A minibinder against a bacterial pilus assembly protein

The starting design is a 90-residue minibinder that lays its first and fourth helices against a bacterial pilus assembly protein. All structures and binding effects described here are computed estimates, which experiments would have to confirm.

Target sequence: MTARIADAGFIIALNSSDPGERSWARGVLGKWKAPFVTCEGALVEAAHFCSPALVTRLVEDGDFVVAFDLAEQIGPVRALLEKYQDQEMDLTDACVVRMSELFPDCRVFSVDSDFKVYRRFRDRTIPTVYPPDLE

Starting design: NDDDDVQSFNPKVTPKQRRDFKEFMKKVIKVLRKLMSKEDEGILDELYEAVKKGNARRIKRLLEKLLKRAKTKRAKKTVKRGMRRLRGVM

This is the structural model for those sequences.
Amino acid sequence: MTARIADAGFIIALNSSDPGERSWARGVLGKWKAPFVTCEGALVEAAHFCSPALVTRLVEDGDFVVAFDLAEQIGPVRALLEKYQDQEMDLTDACVVRMSELFPDCRVFSVDSDFKVYRRFRDRTIPTVYPPDLE
Amino acid sequence: NDDDDVQSFNPKVTPKQRRDFKEFMKKVIKVLRKLMSKEDEGILDELYEAVKKGNARRIKRLLEKLLKRAKTKRAKKTVKRGMRRLRGVM
């Protein structure tokens, strides 16, 4: 089964005041029986822009599962941060990129076009689903 | 409310959507105060006032200025989140 990886932008989009973005994100959330996987950093980041009650409910209800251990993955994450130092890659982005290597059959759900620039497995593109306006 | 800036807000945007946009922008500003340099505090104060007044054109101009000045990816992402929401109400 293809892993569905959520970054913070996708989680934030679930409550967007833009009806198109919100409808896209909620439609994606509702289409599959399997949960999204994410990292704690993405949840904490999203909570700054959503209610903490919403973010924690999504995890409690099983819509999102934390499937990343930063301490275990610190070496590869640090290597990604060094590789993308000139782009000032943030830690959550590095975690999401690393998750795409841990789940090779995956799709990343994001509103951040930088995933078009990042690579996994050294030089491969990351399969990413964007809202229609970012294509 | 800045009624003179009608072109900056889409006429189909509801009062609830405008309030939700303003609330989101206040969160954007709160995050940017932690991420931007002290020299940018004046621009953030102007942005806060523009959000309170609902001056979409001024909000856009100030976000563009902040994007150019942002020195970290997290600051740039935060500005872009505000810009995406602004597009939804213009």
């Amino acid at each position: 089964m293809t892993a569905r990886i959520a970054d913070a932008g996708f989680i934030i989009a679930l409550n967007s005041s833009d009806p198109g973005e919100r409808s896209w994100a909620r439609g994606v959330l509702g289409k599959w029986k399997a949960p999204f996987v994410t990292c704690e950093g993405a949840l904490v980041e999203a909570a700054h822009f959503c209610s903490p009650a919403l973010v924690t409910r999504l995890v409690e209800d099983g819509d999102f599962v934390v499937a990343f251990d930063l301490a275990e993955q610190i070496g590869p994450v640090r290597a990604l941060l060094e590789k993308y130092q000139d782009q000032e890659m943030d830690l959550t982005d590095a975690c999401v990129v690393r998750m795409s290597e841990l789940f090779p059959d995956c799709r990343v759900f994001s509103v951040d076009s930088d995933f078009k620039v990042y690579r996994r497995f050294r030089d491969r593109t990351i399969p990413t689903v964007y809202p229609p306006d970012l294509e | 409310n800045d009624d003179d800036d009608v072109q900056s807000f889409n006429p189909k945007v509801t009062p609830k959507q405008r309030r939700d946009f303003k609330e989101f922008m206040k969160k954007v500003i709160k995050v940017l105060r932690k991420l931007m340099s002290k020299e940018d505090e004046g621009i953030l104060d102007e942005l806060y006032e523009a959000v309170k007044k609902g001056n979409a054109r001024r909000i856009k101009r100030l976000l563009e200025k902040l994007l150019k000045r942002a020195k970290t990816k997290r600051a740039k992402k935060t500005v872009k989140r505000g810009m995406r929401r602004l597009r939804g109400v213009m």

On the binder's first helix, Phe24, Lys27, Val28 and Val31 gather around the target's Phe49, and Phe24 also reaches the target's Ile12. The fourth helix adds Thr78 and Arg81 to this cluster and presents a row of basic side chains to acidic partners. Among them, Lys77 pairs with the target's Glu45, Asp90 and Asp93. Each variant is made from the working design, meaning the best so far, and judged against it. Substitutions are always in the binder.

The first variant combines Phe21 to Leu, Phe24 to Arg, Lys27 to Glu and Arg84 to Val. Phe21 grazes the target's Ser17, Phe24 and Lys27 lie against its Phe49, and Arg84 pairs with its Glu21 and Asp133. When it comes to this combination, predicted binding gets far worse. The binder can no longer be placed reliably. Both nonpolar packing and salt bridges are disturbed, so no single substitution can be blamed.

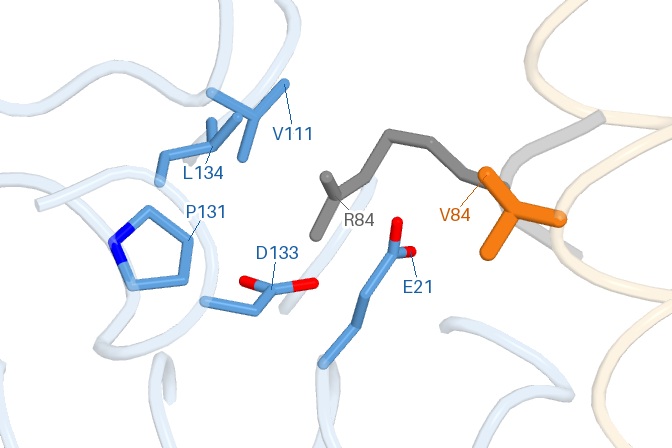
Arg84 to Val near the target's Glu21, Val111 and Asp133, with the old side chain gray, the new one orange and target residues blue. Throughout, dashed lines are the polar contacts of just the one model drawn; only those that persist from model to model count as bonds in the text.

Another variant joins Asp20 to Leu, Lys27 to Ile, Lys73 to Ser and Arg84 to Leu. Asp20 rests on the target's Ser17 and Lys27 on its Phe49, while Lys73 pairs with its Asp114 and Arg84 with its Glu21 and Asp133. This variant is predicted to bind far worse. No dependable arrangement of the complex emerges. Lost charge pairing is a plausible cause, though the individual effects cannot be separated.

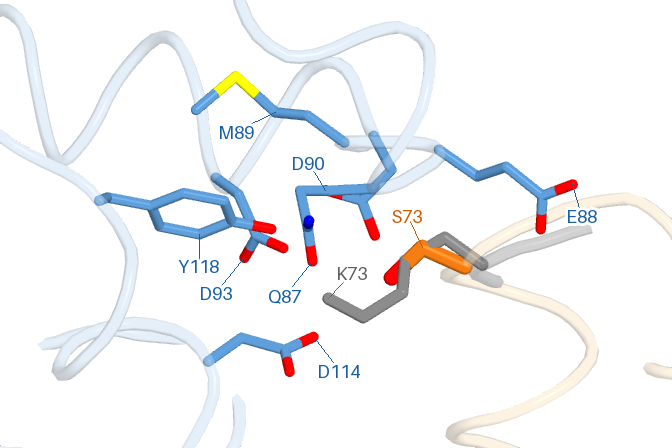
Lys73 to Ser near the target's Glu88, Asp114 and Tyr118.

Gln17 to Arg changes a first-helix residue that only brushes the target's Ser17 and Pro19. By the model's reckoning, the variant is a stronger binder, and it becomes the working design. Arg17 forms a salt bridge with the target's Asp18 and leans on its Pro19, while Val31 gains contact with its His48. The longer, positive side chain probably helps by reaching a carboxylate that glutamine leaves unused.

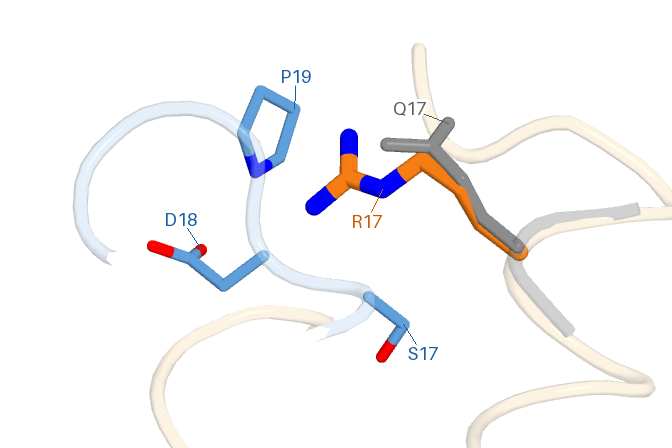
Gln17 to Arg beside the target's Ser17, Asp18 and Pro19.

The binder is next altered by Lys34 to Leu, at a first-helix position with no lasting target contact. Its predicted grip is thereby greatly loosened. Leucine makes no lasting contact either, so the contacts do not explain the loss.

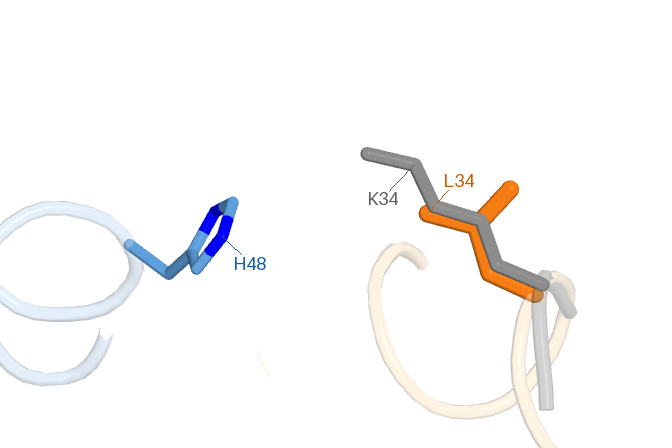
Lys34 to Leu near the target's His48.

Met25 to Ile also affects a first-helix residue without a steady partner on the target. With this substitution, predicted binding stays about where it was. Isoleucine likewise stays out of the interface, and one nonpolar side chain seems to serve as well as the other. The working design keeps methionine.

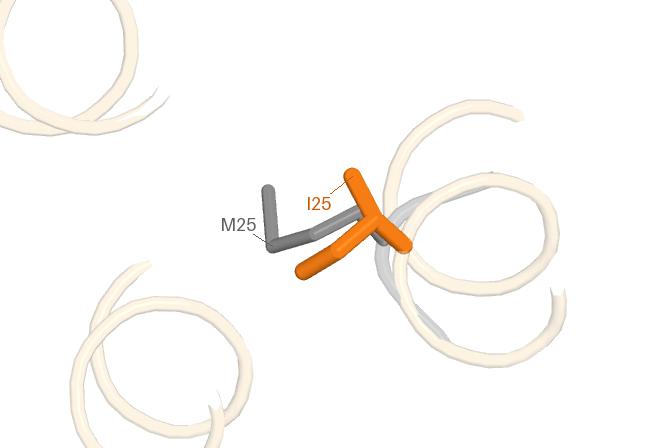
Met25 to Ile, with no target residue close enough to be drawn.

Arg87 to Lys lies near the end of the fourth helix, where arginine has no persistent contact in the current working design. The variant is predicted to bind about as well and is not adopted. Lysine pairs with the target's Asp133, but a salt bridge at the rim, where water competes for both charges, may be worth little.

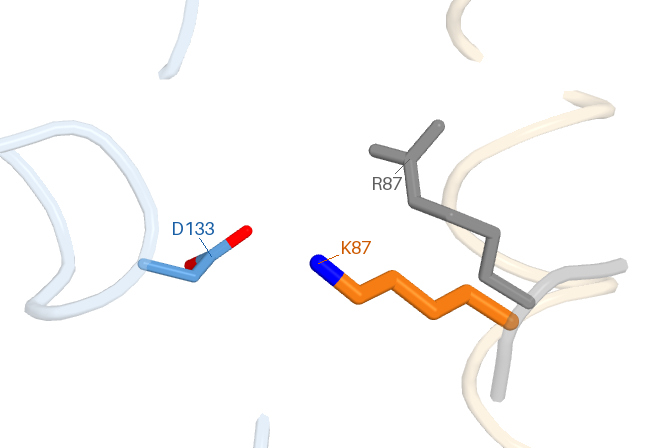
Arg87 to Lys near the target's Asp133.

Phe24 to Arg, now on its own, replaces a ring that sits against the target's Phe49. The model rates this variant a far weaker binder than the working design. It finds no convincing placement on the target. The likely reason is that a charged group, costly to strip of water, cannot stand in for an aromatic ring in a nonpolar cluster.

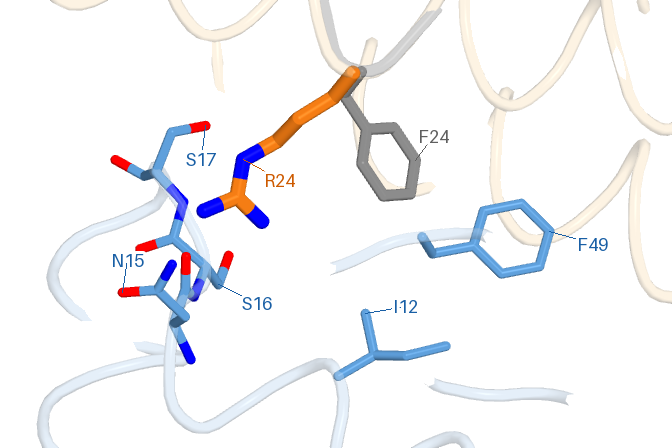
Phe24 to Arg, laid onto the earlier design's pose, near the target's Ile12, Ser16 and Phe49.

Thr78 to Ala trims a fourth-helix side chain that also touches the target's Phe49. The computed grip is thereby tightened, and the substitution is carried forward. Alanine still meets that ring, and Lys73 gains contact with the target's Asp90 and salt bridges to its Asp93 and Asp112, although Asp20 leaves its Ser17. A smaller residue may let the helix settle more favorably against the acidic patch.

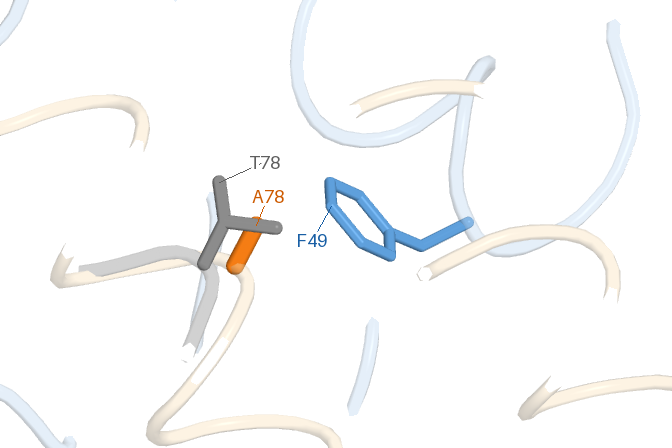
Thr78 to Ala beside the target's Phe49.

Arg81 to Glu reverses the charge of a residue that lies across the target's Ile12 and Phe49 and pairs with its Glu45. When it comes to this reversal, predicted binding gets worse. Glu81 retains only the contact with the target's Ile12, while Ala78 loses the target's Phe49 and Arg84 its bridge to the target's Asp133. Repulsion from the target's Glu45 and reduced packing probably both contribute.

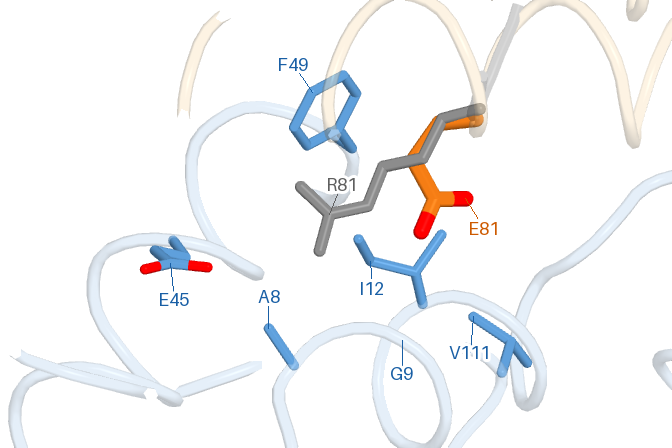
Arg81 to Glu among the target's Ile12, Glu45 and Phe49.

Val28 to Ile adds a carbon to a first-helix side chain resting on the target's Phe49. The variant is expected to bind worse. Isoleucine keeps that contact and Asp20 regains the target's Ser17, but Ala78 parts from the ring of the target's Phe49. This suggests a snug space, where extra bulk on one helix displaces the other.

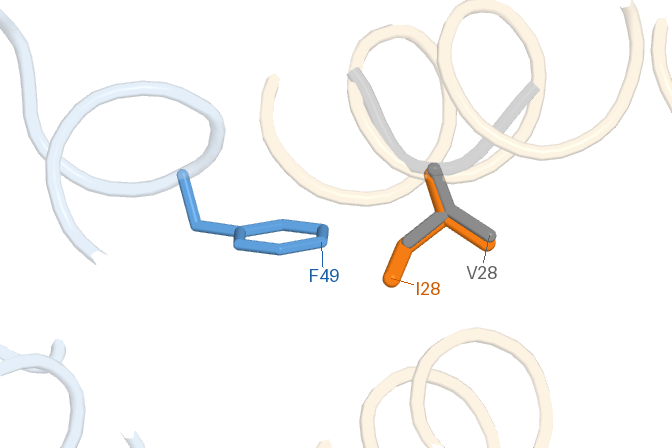
Val28 to Ile beside the target's Phe49.

Arg81 to Tyr returns to the arginine spanning the target's Ile12, Glu45 and Phe49. By the model's reckoning, this is a stronger binder, and it becomes the working design. Tyrosine covers the target's Gly9, Ile12 and Phe49 and hydrogen bonds to its Glu45, while Arg85 gains a hydrogen bond to the backbone of the target's Ile12. Positive charge is apparently dispensable here: the ring suits the nonpolar surface, and the hydroxyl still offers the carboxylate a partner.

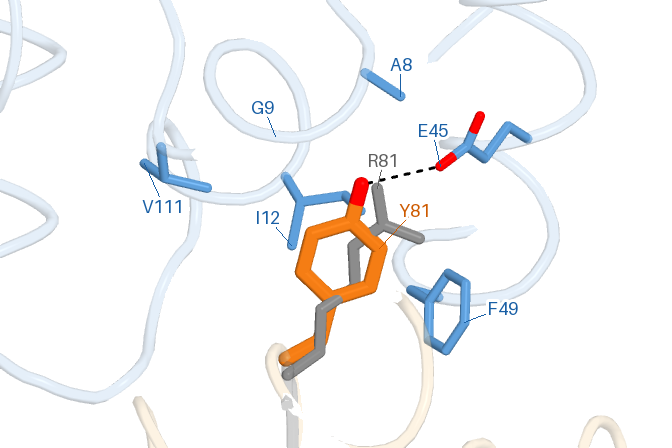
Arg81 to Tyr among the target's Gly9, Ile12, Glu45 and Phe49.

The binder is then altered by Phe24 to Met, exchanging the ring against the target's Ile12 and Phe49 for a flexible nonpolar chain. Its modelled grip is greatly loosened. Methionine reaches only the target's Phe49, Ala78 slips off that residue, and Arg85 trades hydrogen bonds with the target's Ile12 and Ser16 for one with its Ser17. Nonpolar character alone seems insufficient, and the ring's shape may help position both helices.

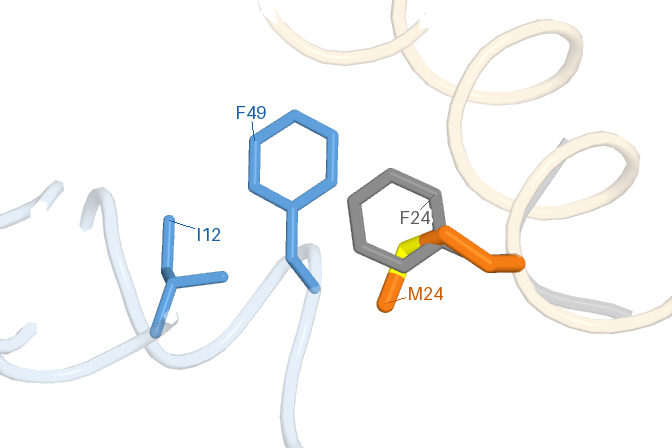
Phe24 to Met beside the target's Ile12 and Phe49.

Arg84 to Lys shortens a side chain that pairs with the target's Glu21 and Asp133 and touches its Val111. With this exchange, predicted binding gets worse. Lysine keeps the bridge to the target's Asp133, but merely touches its Glu21 and loses its Val111. Arginine's reach and broad guanidinium group probably let it serve both carboxylates at once.

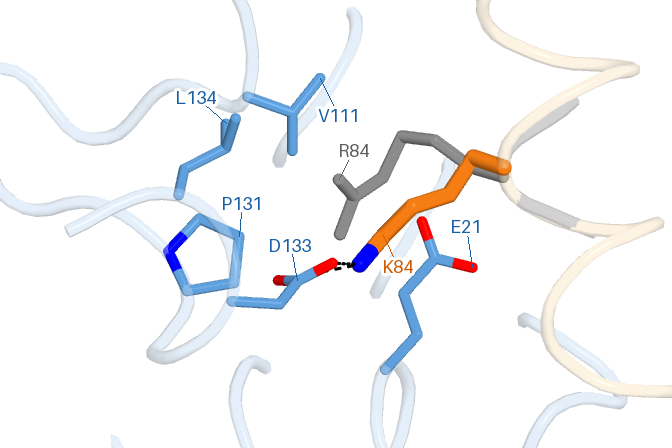
Arg84 to Lys near the target's Glu21, Val111 and Asp133.

Arg87 to Tyr replaces an arginine that, in the present working design, pairs with the target's Asp133. The variant is predicted to bind about as well, and arginine stays. Tyrosine finds no steady partner, which again suggests that this peripheral salt bridge contributes little.

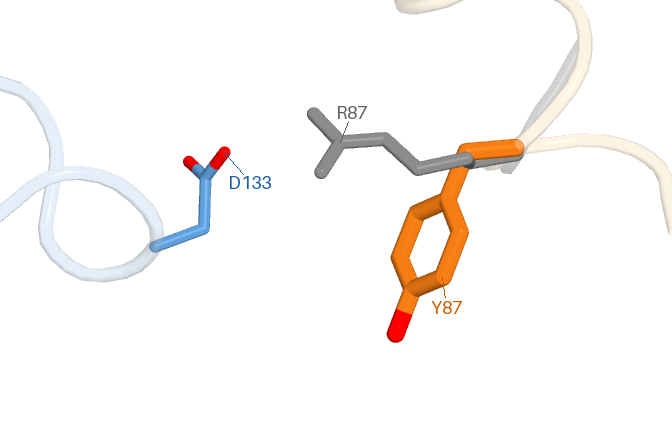
Arg87 to Tyr near the target's Asp133.

A broader variant combines Lys71 to Gln, Arg74 to Gln, Tyr81 to Arg and Arg84 to Lys. Lys71, in a loop, skims the target's Glu88, and Arg74 touches its Asp90. Tyr81 covers the patch around the target's Ile12, and Arg84 bridges its Glu21 and Asp133. The model judges the result a weaker binder than the working design. Arg81 pairs with the target's Glu45 but misses its Gly9, Lys84 bridges only to its Asp133, and both glutamines make glancing contact. Phe24 and Arg85 also lose the target's Ile12. The decline agrees with the single substitutions at positions 81 and 84, though the glutamines' share is unknown.

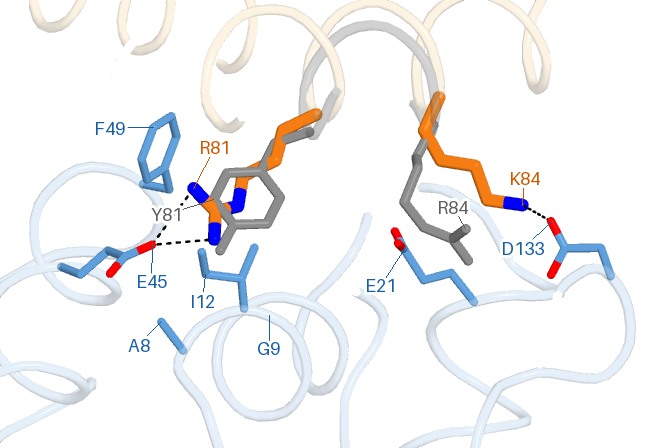
Tyr81 to Arg and Arg84 to Lys near the target's Ile12, Glu21, Glu45, Phe49 and Asp133.

Arg85 to Ser shortens a residue that hydrogen bonds to the target's Ser16 and Ile12 backbone and pairs with its Glu21. The predicted grip is kept about as it was, and the working design is unchanged. Serine hydrogen bonds to the target's Ser17 instead, Arg17 gains contact with that same residue, and Arg87 pairs with the target's Asp18. These gains may offset the losses.

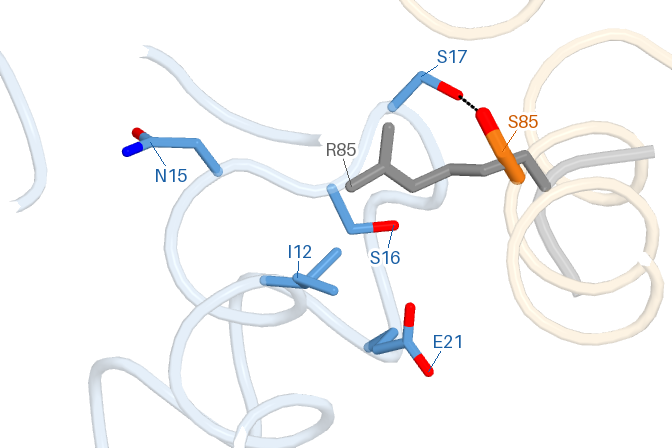
Arg85 to Ser near the target's Ile12, Ser16, Ser17 and Glu21.

Val13 to Ala, Met25 to Ile, Lys26 to Met and Arg74 to Gln are made together. Val13, in a loop, and Met25 and Lys26, on the first helix, have no regular target contact, while Arg74 lies against the target's Asp90. When it comes to this set, predicted binding gets better, and all four enter the working design. Gln74 still touches the target's Asp90, and the others remain out of contact. Elsewhere, Arg17 meets the target's Ser17, Arg84 settles against its Glu21, and Arg87 pairs with its Asp18. The benefit may be indirect and cannot be assigned to any one substitution.

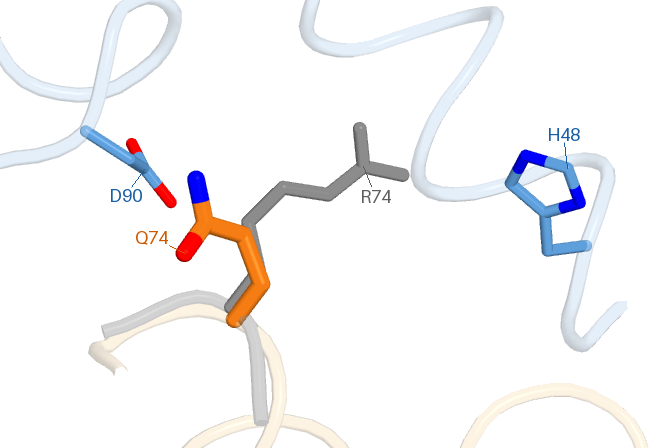
Arg74 to Gln near the target's His48 and Asp90.

Phe24 to Leu puts a branched aliphatic group in place of the ring touching the target's Ile12 and Phe49. The variant is predicted to bind worse. Like methionine, leucine keeps only the target's Phe49. Tyr81 loses contact with the target's Val111 and Arg85 with its Ile12 backbone, although Lys27 gains a hydrogen bond to the backbone of its Cys50. Leucine probably lacks the breadth to span the nonpolar patch.

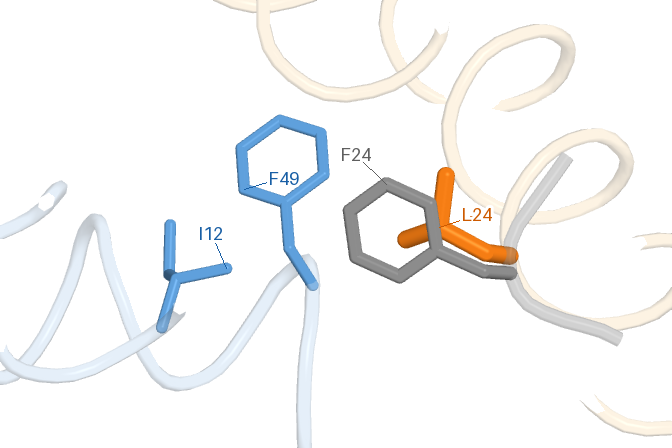
Phe24 to Leu beside the target's Ile12 and Phe49.

The best design overall carries Val13 to Ala, Gln17 to Arg, Met25 to Ile, Lys26 to Met, Arg74 to Gln, Thr78 to Ala and Arg81 to Tyr. It is predicted to bind far better than the starting design, and its interface is modelled with confidence.

Final design: NDDDDVQSFNPKATPKRRRDFKEFIMKVIKVLRKLMSKEDEGILDELYEAVKKGNARRIKRLLEKLLKRAKTKQAKKAVKYGMRRLRGVM

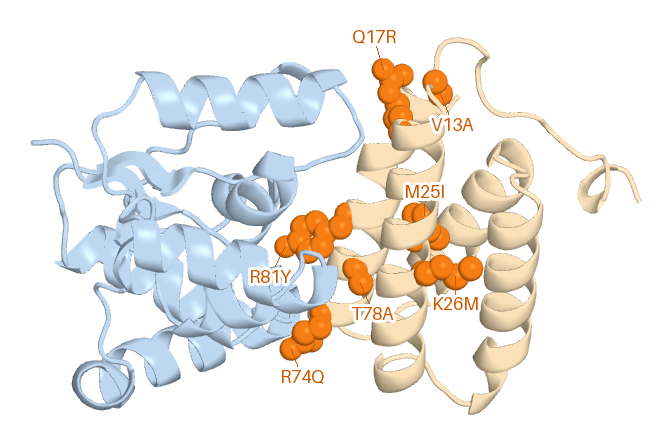
The whole final complex, with the target pale blue, the binder pale orange and side chains that differ from the start as orange spheres.

The predictions favor a closely fitted nonpolar center over the target's Ile12 and Phe49. On the binder, this means phenylalanine at 24, valine rather than isoleucine at 28, a small alanine at 78, and at 81 a tyrosine that both covers the patch and hydrogen bonds to the target's Glu45. Around that center they favor basic side chains, with Arg17 near the target's Asp18 and Pro19, and Arg84 between its Glu21 and Asp133. Lys73 and Lys77 engage the acidic patch around the target's Asp93, though neither is tested alone. Positions 85 and 87 appear more tolerant.

The predictions disfavor charged or aliphatic replacements at binder position 24, added bulk at 28, an acid at 81 and lysine at 84. They also disfavor leucine in place of Lys34, a reminder that a residue without steady target contacts is not necessarily free to change.